# Tuning a nanobody against a DUF1311 protein

The target, a DUF1311 domain-containing protein from *Szabonella alba*: MQAEITLCLEEERARADARLNEVYAEAMTALRAMDAALSPEDRGAEMALRAAQRNWIIFRDTACEAEGYLMRGGSGETMVVVGCQARLTEARIADLEILTETR

The starting nanobody, numbered sequentially along its chain: QVQLQESGGGLVQPGGSLRLSCAASGSTISRYILGWYRQPPGKQREWVATITFFGSTFYADSVKGRFAISRDNAKNTVYLQMNDLKPEDTAVYYCNALWALLGSWGQGTQVTVSS

The site is mostly helical. The nanobody's CDR2 lies against target Ile5, Cys8, Leu9 and Glu12 and reaches across to Ala86, Arg87 and Glu90, while CDR3 meets target Met71 and Met79. All structures and outcomes here are computed, so experiments might tell a different story.

Each variant is compared with the reference, meaning the best design so far. Swaps are always in the nanobody.

## 1. p.Phe54Leu

Phe54, in CDR2, rests against target Glu12, Ala86 and Glu90. With leucine there, the variant ranks lower and cannot be placed reliably on the target. Leucine is still hydrophobic, so the missing ingredient may be the ring's reach or flat face.

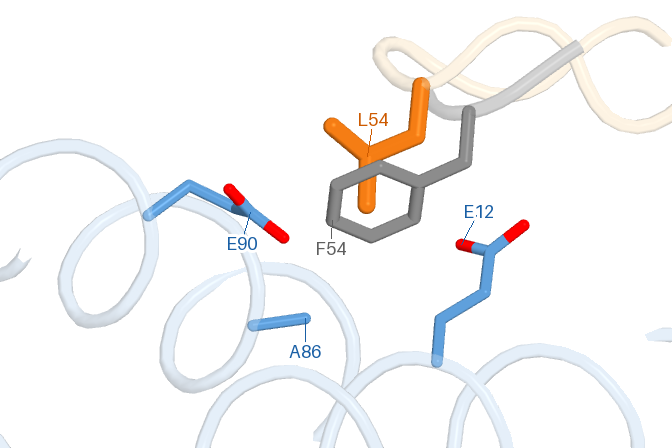
The p.Phe54Leu swap beside target Glu12, Ala86 and Glu90, with the old side chain gray, the new one orange and target residues blue. Throughout, dashed lines are the polar contacts of just the one model drawn; the text goes by what most predictions agree on, which may be fewer bonds.

## 2. p.Phe54Asn

The same ring, between the target's two glutamates, becomes a small amide. The predicted effect is negative, and the docking is uncertain. Asparagine can donate hydrogen bonds to carboxylates, but is probably too short to replace the ring's packing.

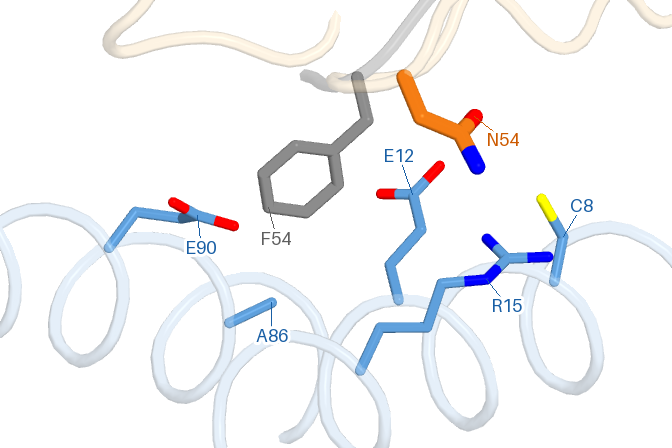
The p.Phe54Asn swap with target Glu12, Arg15, Ala86 and Glu90.

## 3. p.Phe54Arg and p.Trp99Arg

Arginine replaces both Phe54 and CDR3's Trp99, which lies against target Gln2, Met71, Gly76 and Met79. This variant ranks lower, with no dependable placement. A charge seems ill suited to the methionine patch, although either swap could be responsible.

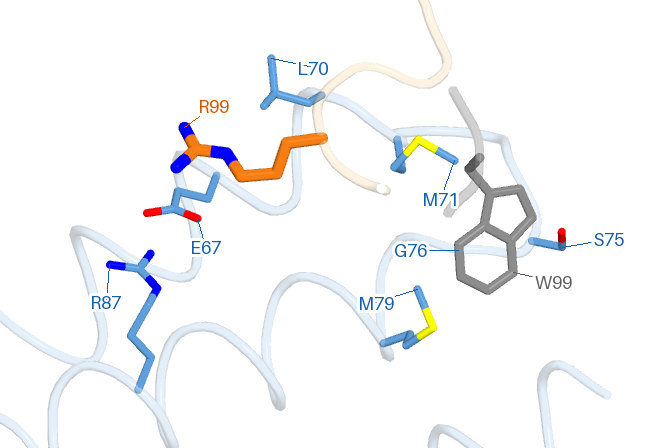
The p.Trp99Arg swap, overlaid on the reference pose, near target Glu67, Met71 and Met79.

## 4. p.Thr50Arg

Thr50, at the start of CDR2, touches target Ile5. Arginine here has a negative predicted effect and leaves the binding mode unresolved. A long, charged side chain is plausibly hard to accommodate where a compact one meets a hydrophobic neighbor.

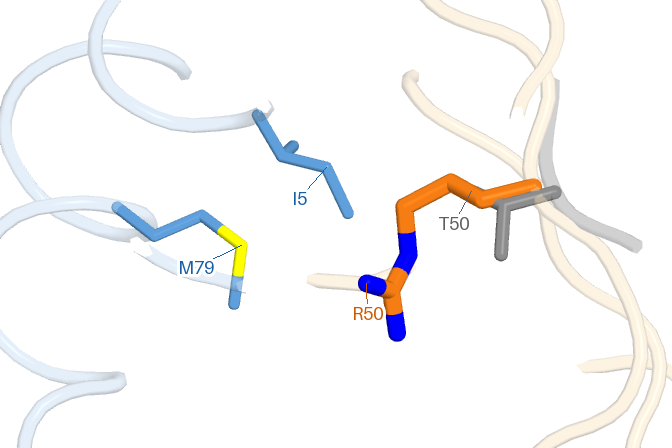
The p.Thr50Arg swap with target Ile5 and Met79.

## 5. p.Arg31Gly

Arg31, in CDR1, only grazes target Arg87. Removing its side chain makes the variant rank lower, and the pose becomes doubtful. So slight a contact hardly explains this; glycine may instead loosen the loop.

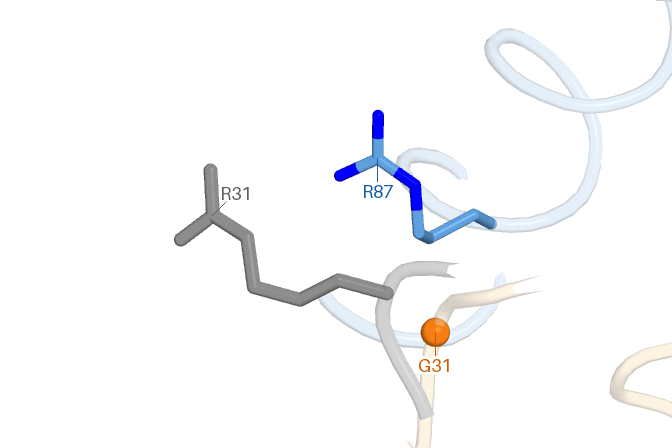
The p.Arg31Gly swap, overlaid on the reference pose, beside target Arg87.

## 6. p.Phe53Asn and p.Phe54Leu

Both rings at the CDR2 tip are replaced: Phe53, against target Gly83 and Arg87, and Phe54, against target Glu12, Ala86 and Glu90. The pair ranks lower and yields no trustworthy complex. Leu54 was already unfavorable alone, so we learn little about Asn53.

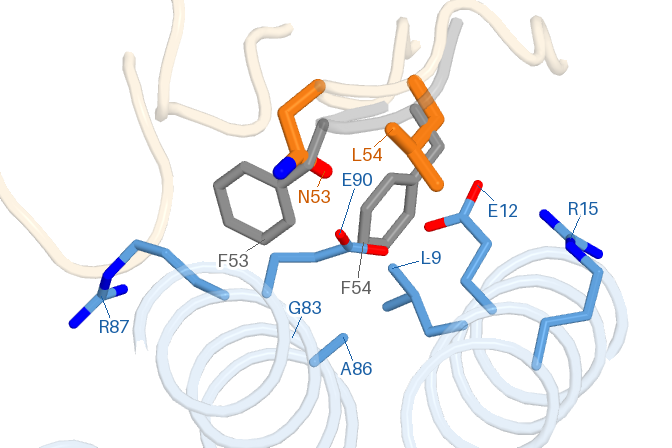
The p.Phe53Asn and p.Phe54Leu swaps with target Glu12, Gly83, Ala86, Arg87 and Glu90.

## 7. p.Phe58Tyr

Phe58, in CDR2, covers target Glu4, Ile5 and Cys8. Adding a hydroxyl has a negative predicted effect, and the nanobody's position is no longer well defined. The ring may sit too snugly for an extra atom, or leave the hydroxyl without a partner.

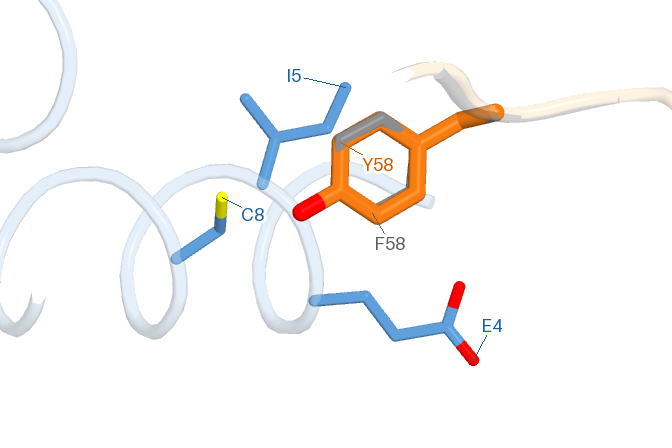
The p.Phe58Tyr swap, overlaid on the reference pose, against target Glu4, Ile5 and Cys8.

## 8. p.Thr50Asn and p.Phe54Trp

Thr50, next to target Ile5, becomes an amide, while Phe54, next to target Glu12, Ala86 and Glu90, grows into an indole. The variant ranks lower, without a convincing docked arrangement. Added polarity at 50 or added bulk at 54 could each account for that.

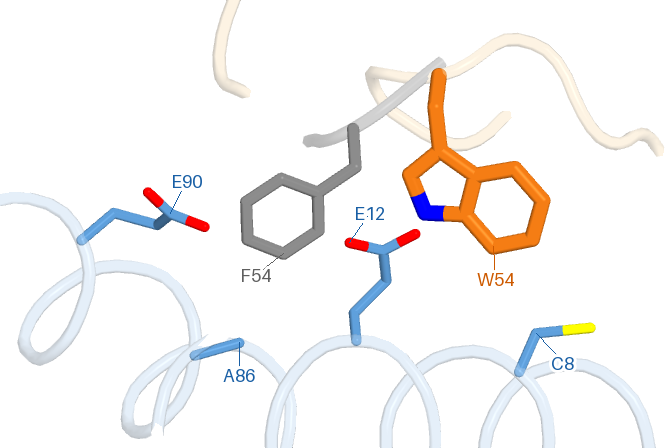
The p.Phe54Trp swap with target Cys8, Glu12, Ala86 and Glu90.

## 9. p.Phe54Tyr and p.Ser56Asn

Phe54 gains a hydroxyl near target Glu12, Ala86 and Glu90, and CDR2's Ser56, which hydrogen-bonds to that same Glu12, becomes asparagine. This variant ranks higher, and both swaps pass into the new reference.

Tyr54 lies against target Glu12, Arg15 and Glu90 and hydrogen-bonds to Glu90. Asn56 keeps the bond to target Glu12 and also touches Cys8. The backbone of nanobody Phe53 gains a bond to target Glu12, while nanobody Thr50 loses contact with target Ile5. A ring that also offers a donor seems well matched to this acidic surface, but the credit cannot be divided between the swaps.

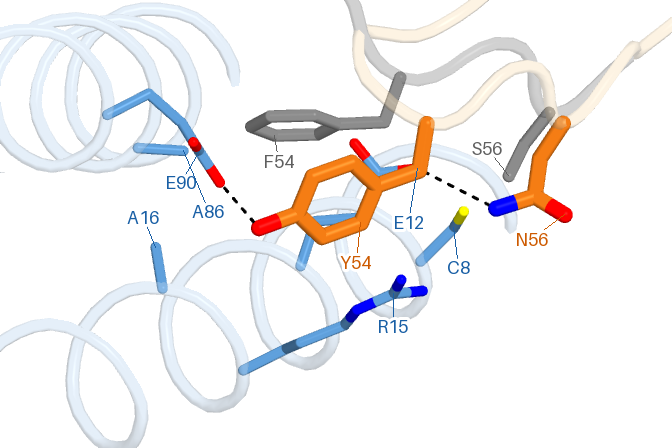
The p.Phe54Tyr and p.Ser56Asn swaps with target Cys8, Glu12, Arg15 and Glu90.

## 10. p.Ile33Tyr

Ile33, in CDR1, makes a hydrophobic contact with target Leu9. With tyrosine, the predicted effect is negative and no reliable pose emerges. The ring probably needs more room than this spot offers.

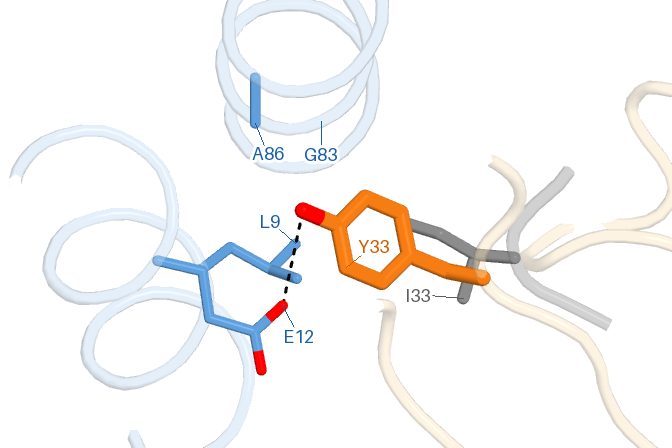
The p.Ile33Tyr swap with target Leu9, Glu12, Gly83 and Ala86.

## 11. p.Phe58Leu

Leucine replaces the ring that covers target Glu4, Ile5 and Cys8. The variant ranks lower, its orientation on the target uncertain. Taken with the tyrosine result, this suggests that the patch selects for shape as well as hydrophobicity.

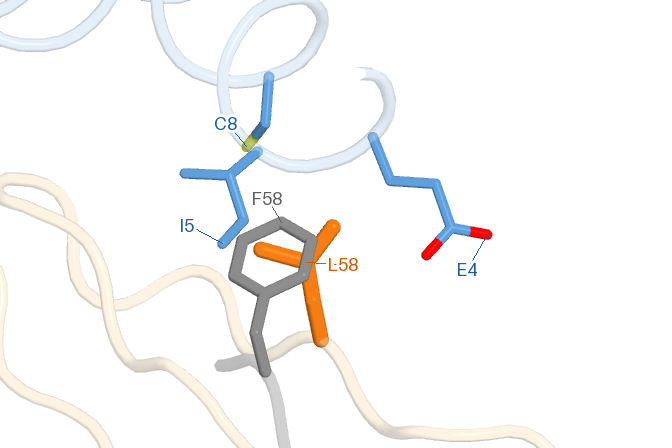
The p.Phe58Leu swap against target Glu4, Ile5 and Cys8.

## 12. p.Arg31Asn

In the current reference, Arg31 hydrogen-bonds through its backbone to target Arg87. The asparagine variant ranks about level, so arginine stays. Asn31 rests against target Arg87 without that bond. The positive charge appears dispensable here, and the earlier glycine result may reflect having no side chain at all.

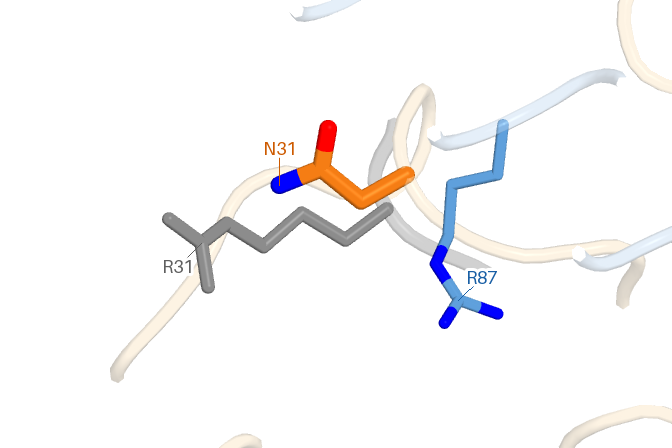
The p.Arg31Asn swap beside target Arg87.

## 13. p.Ile33Val

Ile33, still against target Leu9, is shortened by one carbon. The predicted effect is positive, and Val33 joins the reference. It preserves the contact with target Leu9, and nanobody Thr50 regains its contact with target Ile5. A smaller branched residue may let the surfaces settle together, which would also fit tyrosine's lower rank here.

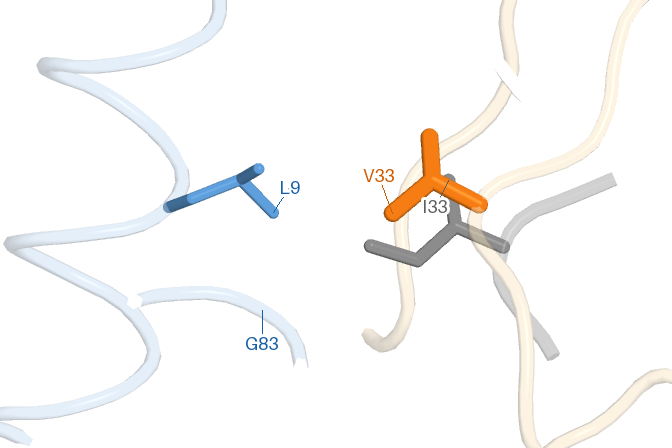
The p.Ile33Val swap with target Leu9 and Gly83.

## 14. p.Phe58Trp

Phe58, on target Glu4, Ile5 and Cys8, is enlarged to tryptophan. The variant ranks far lower and has no credible placement. With smaller, larger and more polar replacements all disfavored, phenylalanine looks closely fitted to this stretch of helix.

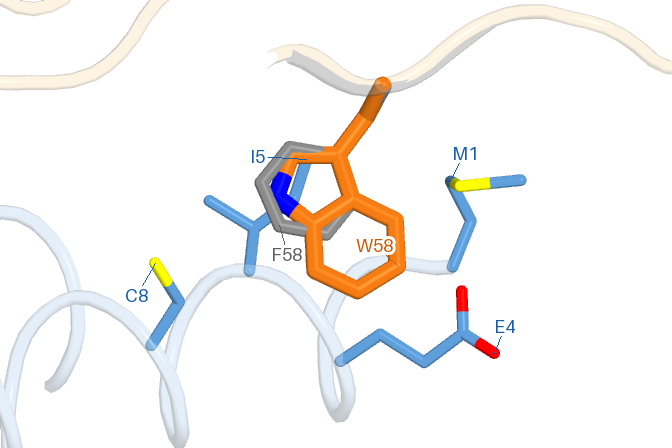
The p.Phe58Trp swap, overlaid on the reference pose, with target Met1, Glu4, Ile5 and Cys8.

## 15. p.Phe53Met

Phe53 now touches target Leu9, Gly83, Ala86 and Arg87, and its backbone bonds to Glu12. With methionine, the variant ranks far higher and becomes the reference.

Met53 contacts target Ala86 and Glu90, giving up the other interactions, while nanobody Arg31 gains packing against target Glu90 and Ala91. A flexible hydrophobic chain may fit better than a rigid ring and allow CDR1 to approach the helix. The gain seems to come from fit, since position 53 itself touches less of the target.

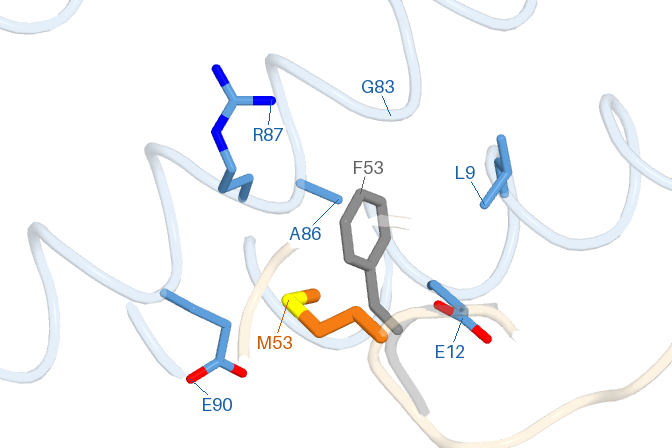
The p.Phe53Met swap with target Leu9, Gly83, Ala86, Arg87 and Glu90.

## 16. p.Met53Ser and p.Trp99Arg

Met53, against target Ala86 and Glu90, shrinks to serine, and Trp99, against target Gln2, Met71 and Met79, becomes arginine. The predicted effect is strongly negative, and the complex is poorly determined. Both swaps remove hydrophobic surface, a likely cost, but neither has been tested alone.

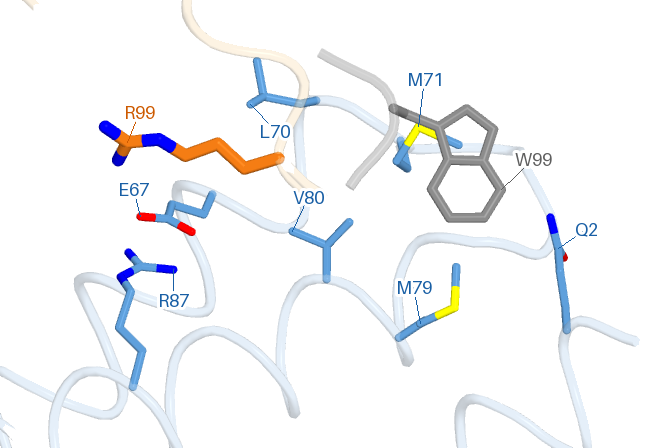
The p.Trp99Arg swap, overlaid on the reference pose, near target Gln2, Met71 and Met79.

## 17. p.Arg31Lys and p.Tyr54Arg

Arg31 lies along target Arg87, Glu90 and Ala91. Tyr54 touches target Glu12, Arg15 and Glu90, hydrogen-bonding to Glu90 and, through its backbone, to Glu12. With lysine and arginine in their places, the variant ranks far lower.

Lys31 retains only target Arg87. Arg54 still meets target Glu12 and keeps the backbone bond, but loses Glu90 and brings its positive charge close to target Arg15. Nanobody Met53 also loses target Glu90. Repulsion and the lost grip on that glutamate probably both contribute, though the swaps cannot be separated.

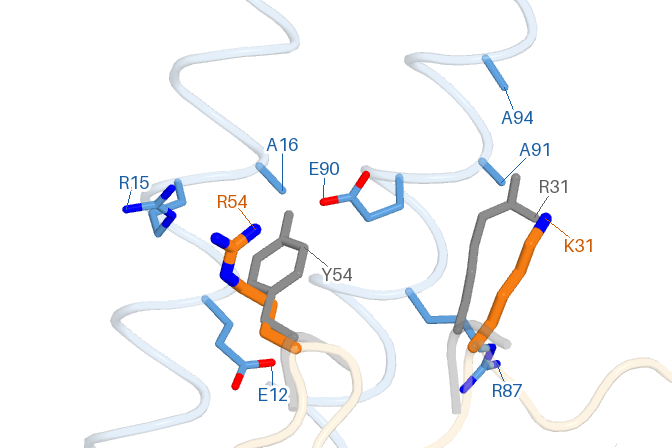
The p.Arg31Lys and p.Tyr54Arg swaps with target Glu12, Arg15, Arg87, Glu90 and Ala91.

## The final design and what the target wants

The best design overall is variant 15, carrying p.Ile33Val, p.Phe53Met, p.Phe54Tyr and p.Ser56Asn. It ranks far higher than the starting nanobody, with a confidently predicted interface.

Its sequence: QVQLQESGGGLVQPGGSLRLSCAASGSTISRYVLGWYRQPPGKQREWVATITMYGNTFYADSVKGRFAISRDNAKNTVYLQMNDLKPEDTAVYYCNALWALLGSWGQGTQVTVSS

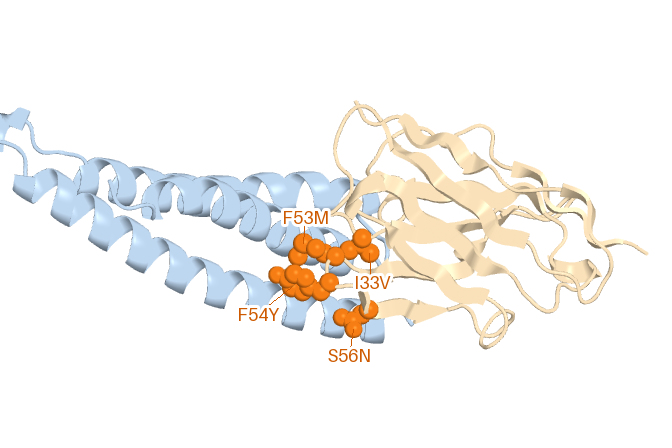
The whole final complex, with the target pale blue, the nanobody pale orange and the side chains that differ from the start as orange spheres.

The predictions favor a CDR2 that engages the target's two central glutamates. Nanobody Thr52, Asn56 and the Tyr54 backbone hydrogen-bond to target Glu12, while the Tyr54 side chain bonds to target Glu90. Position 54 does best with a phenyl-sized ring, and position 53 with flexible, hydrophobic methionine against target Ala86 and Glu90. Nanobody Arg31 packs along the same helix, although asparagine served about as well before Met53 arrived.

Around these, the predictions favor closely sized packing: valine at 33 against target Leu9, compact threonine at 50 against target Ile5, and phenylalanine at 58 over target Met1, Glu4, Ile5 and Cys8. In CDR3, Leu98 and Trp99 cover the hydrophobic patch formed by target Met71, Met79 and Val80, though their individual importance was never isolated.

The predictions disfavor glycine at 31, bulk at 33, arginine at 50, leucine or asparagine at 54, and every replacement tried at 58. Arginine at 54 or 99 also looks risky, on evidence from paired swaps only. Nearby glutamates alone do not justify a positive charge at 54, where target Arg15 is also within reach.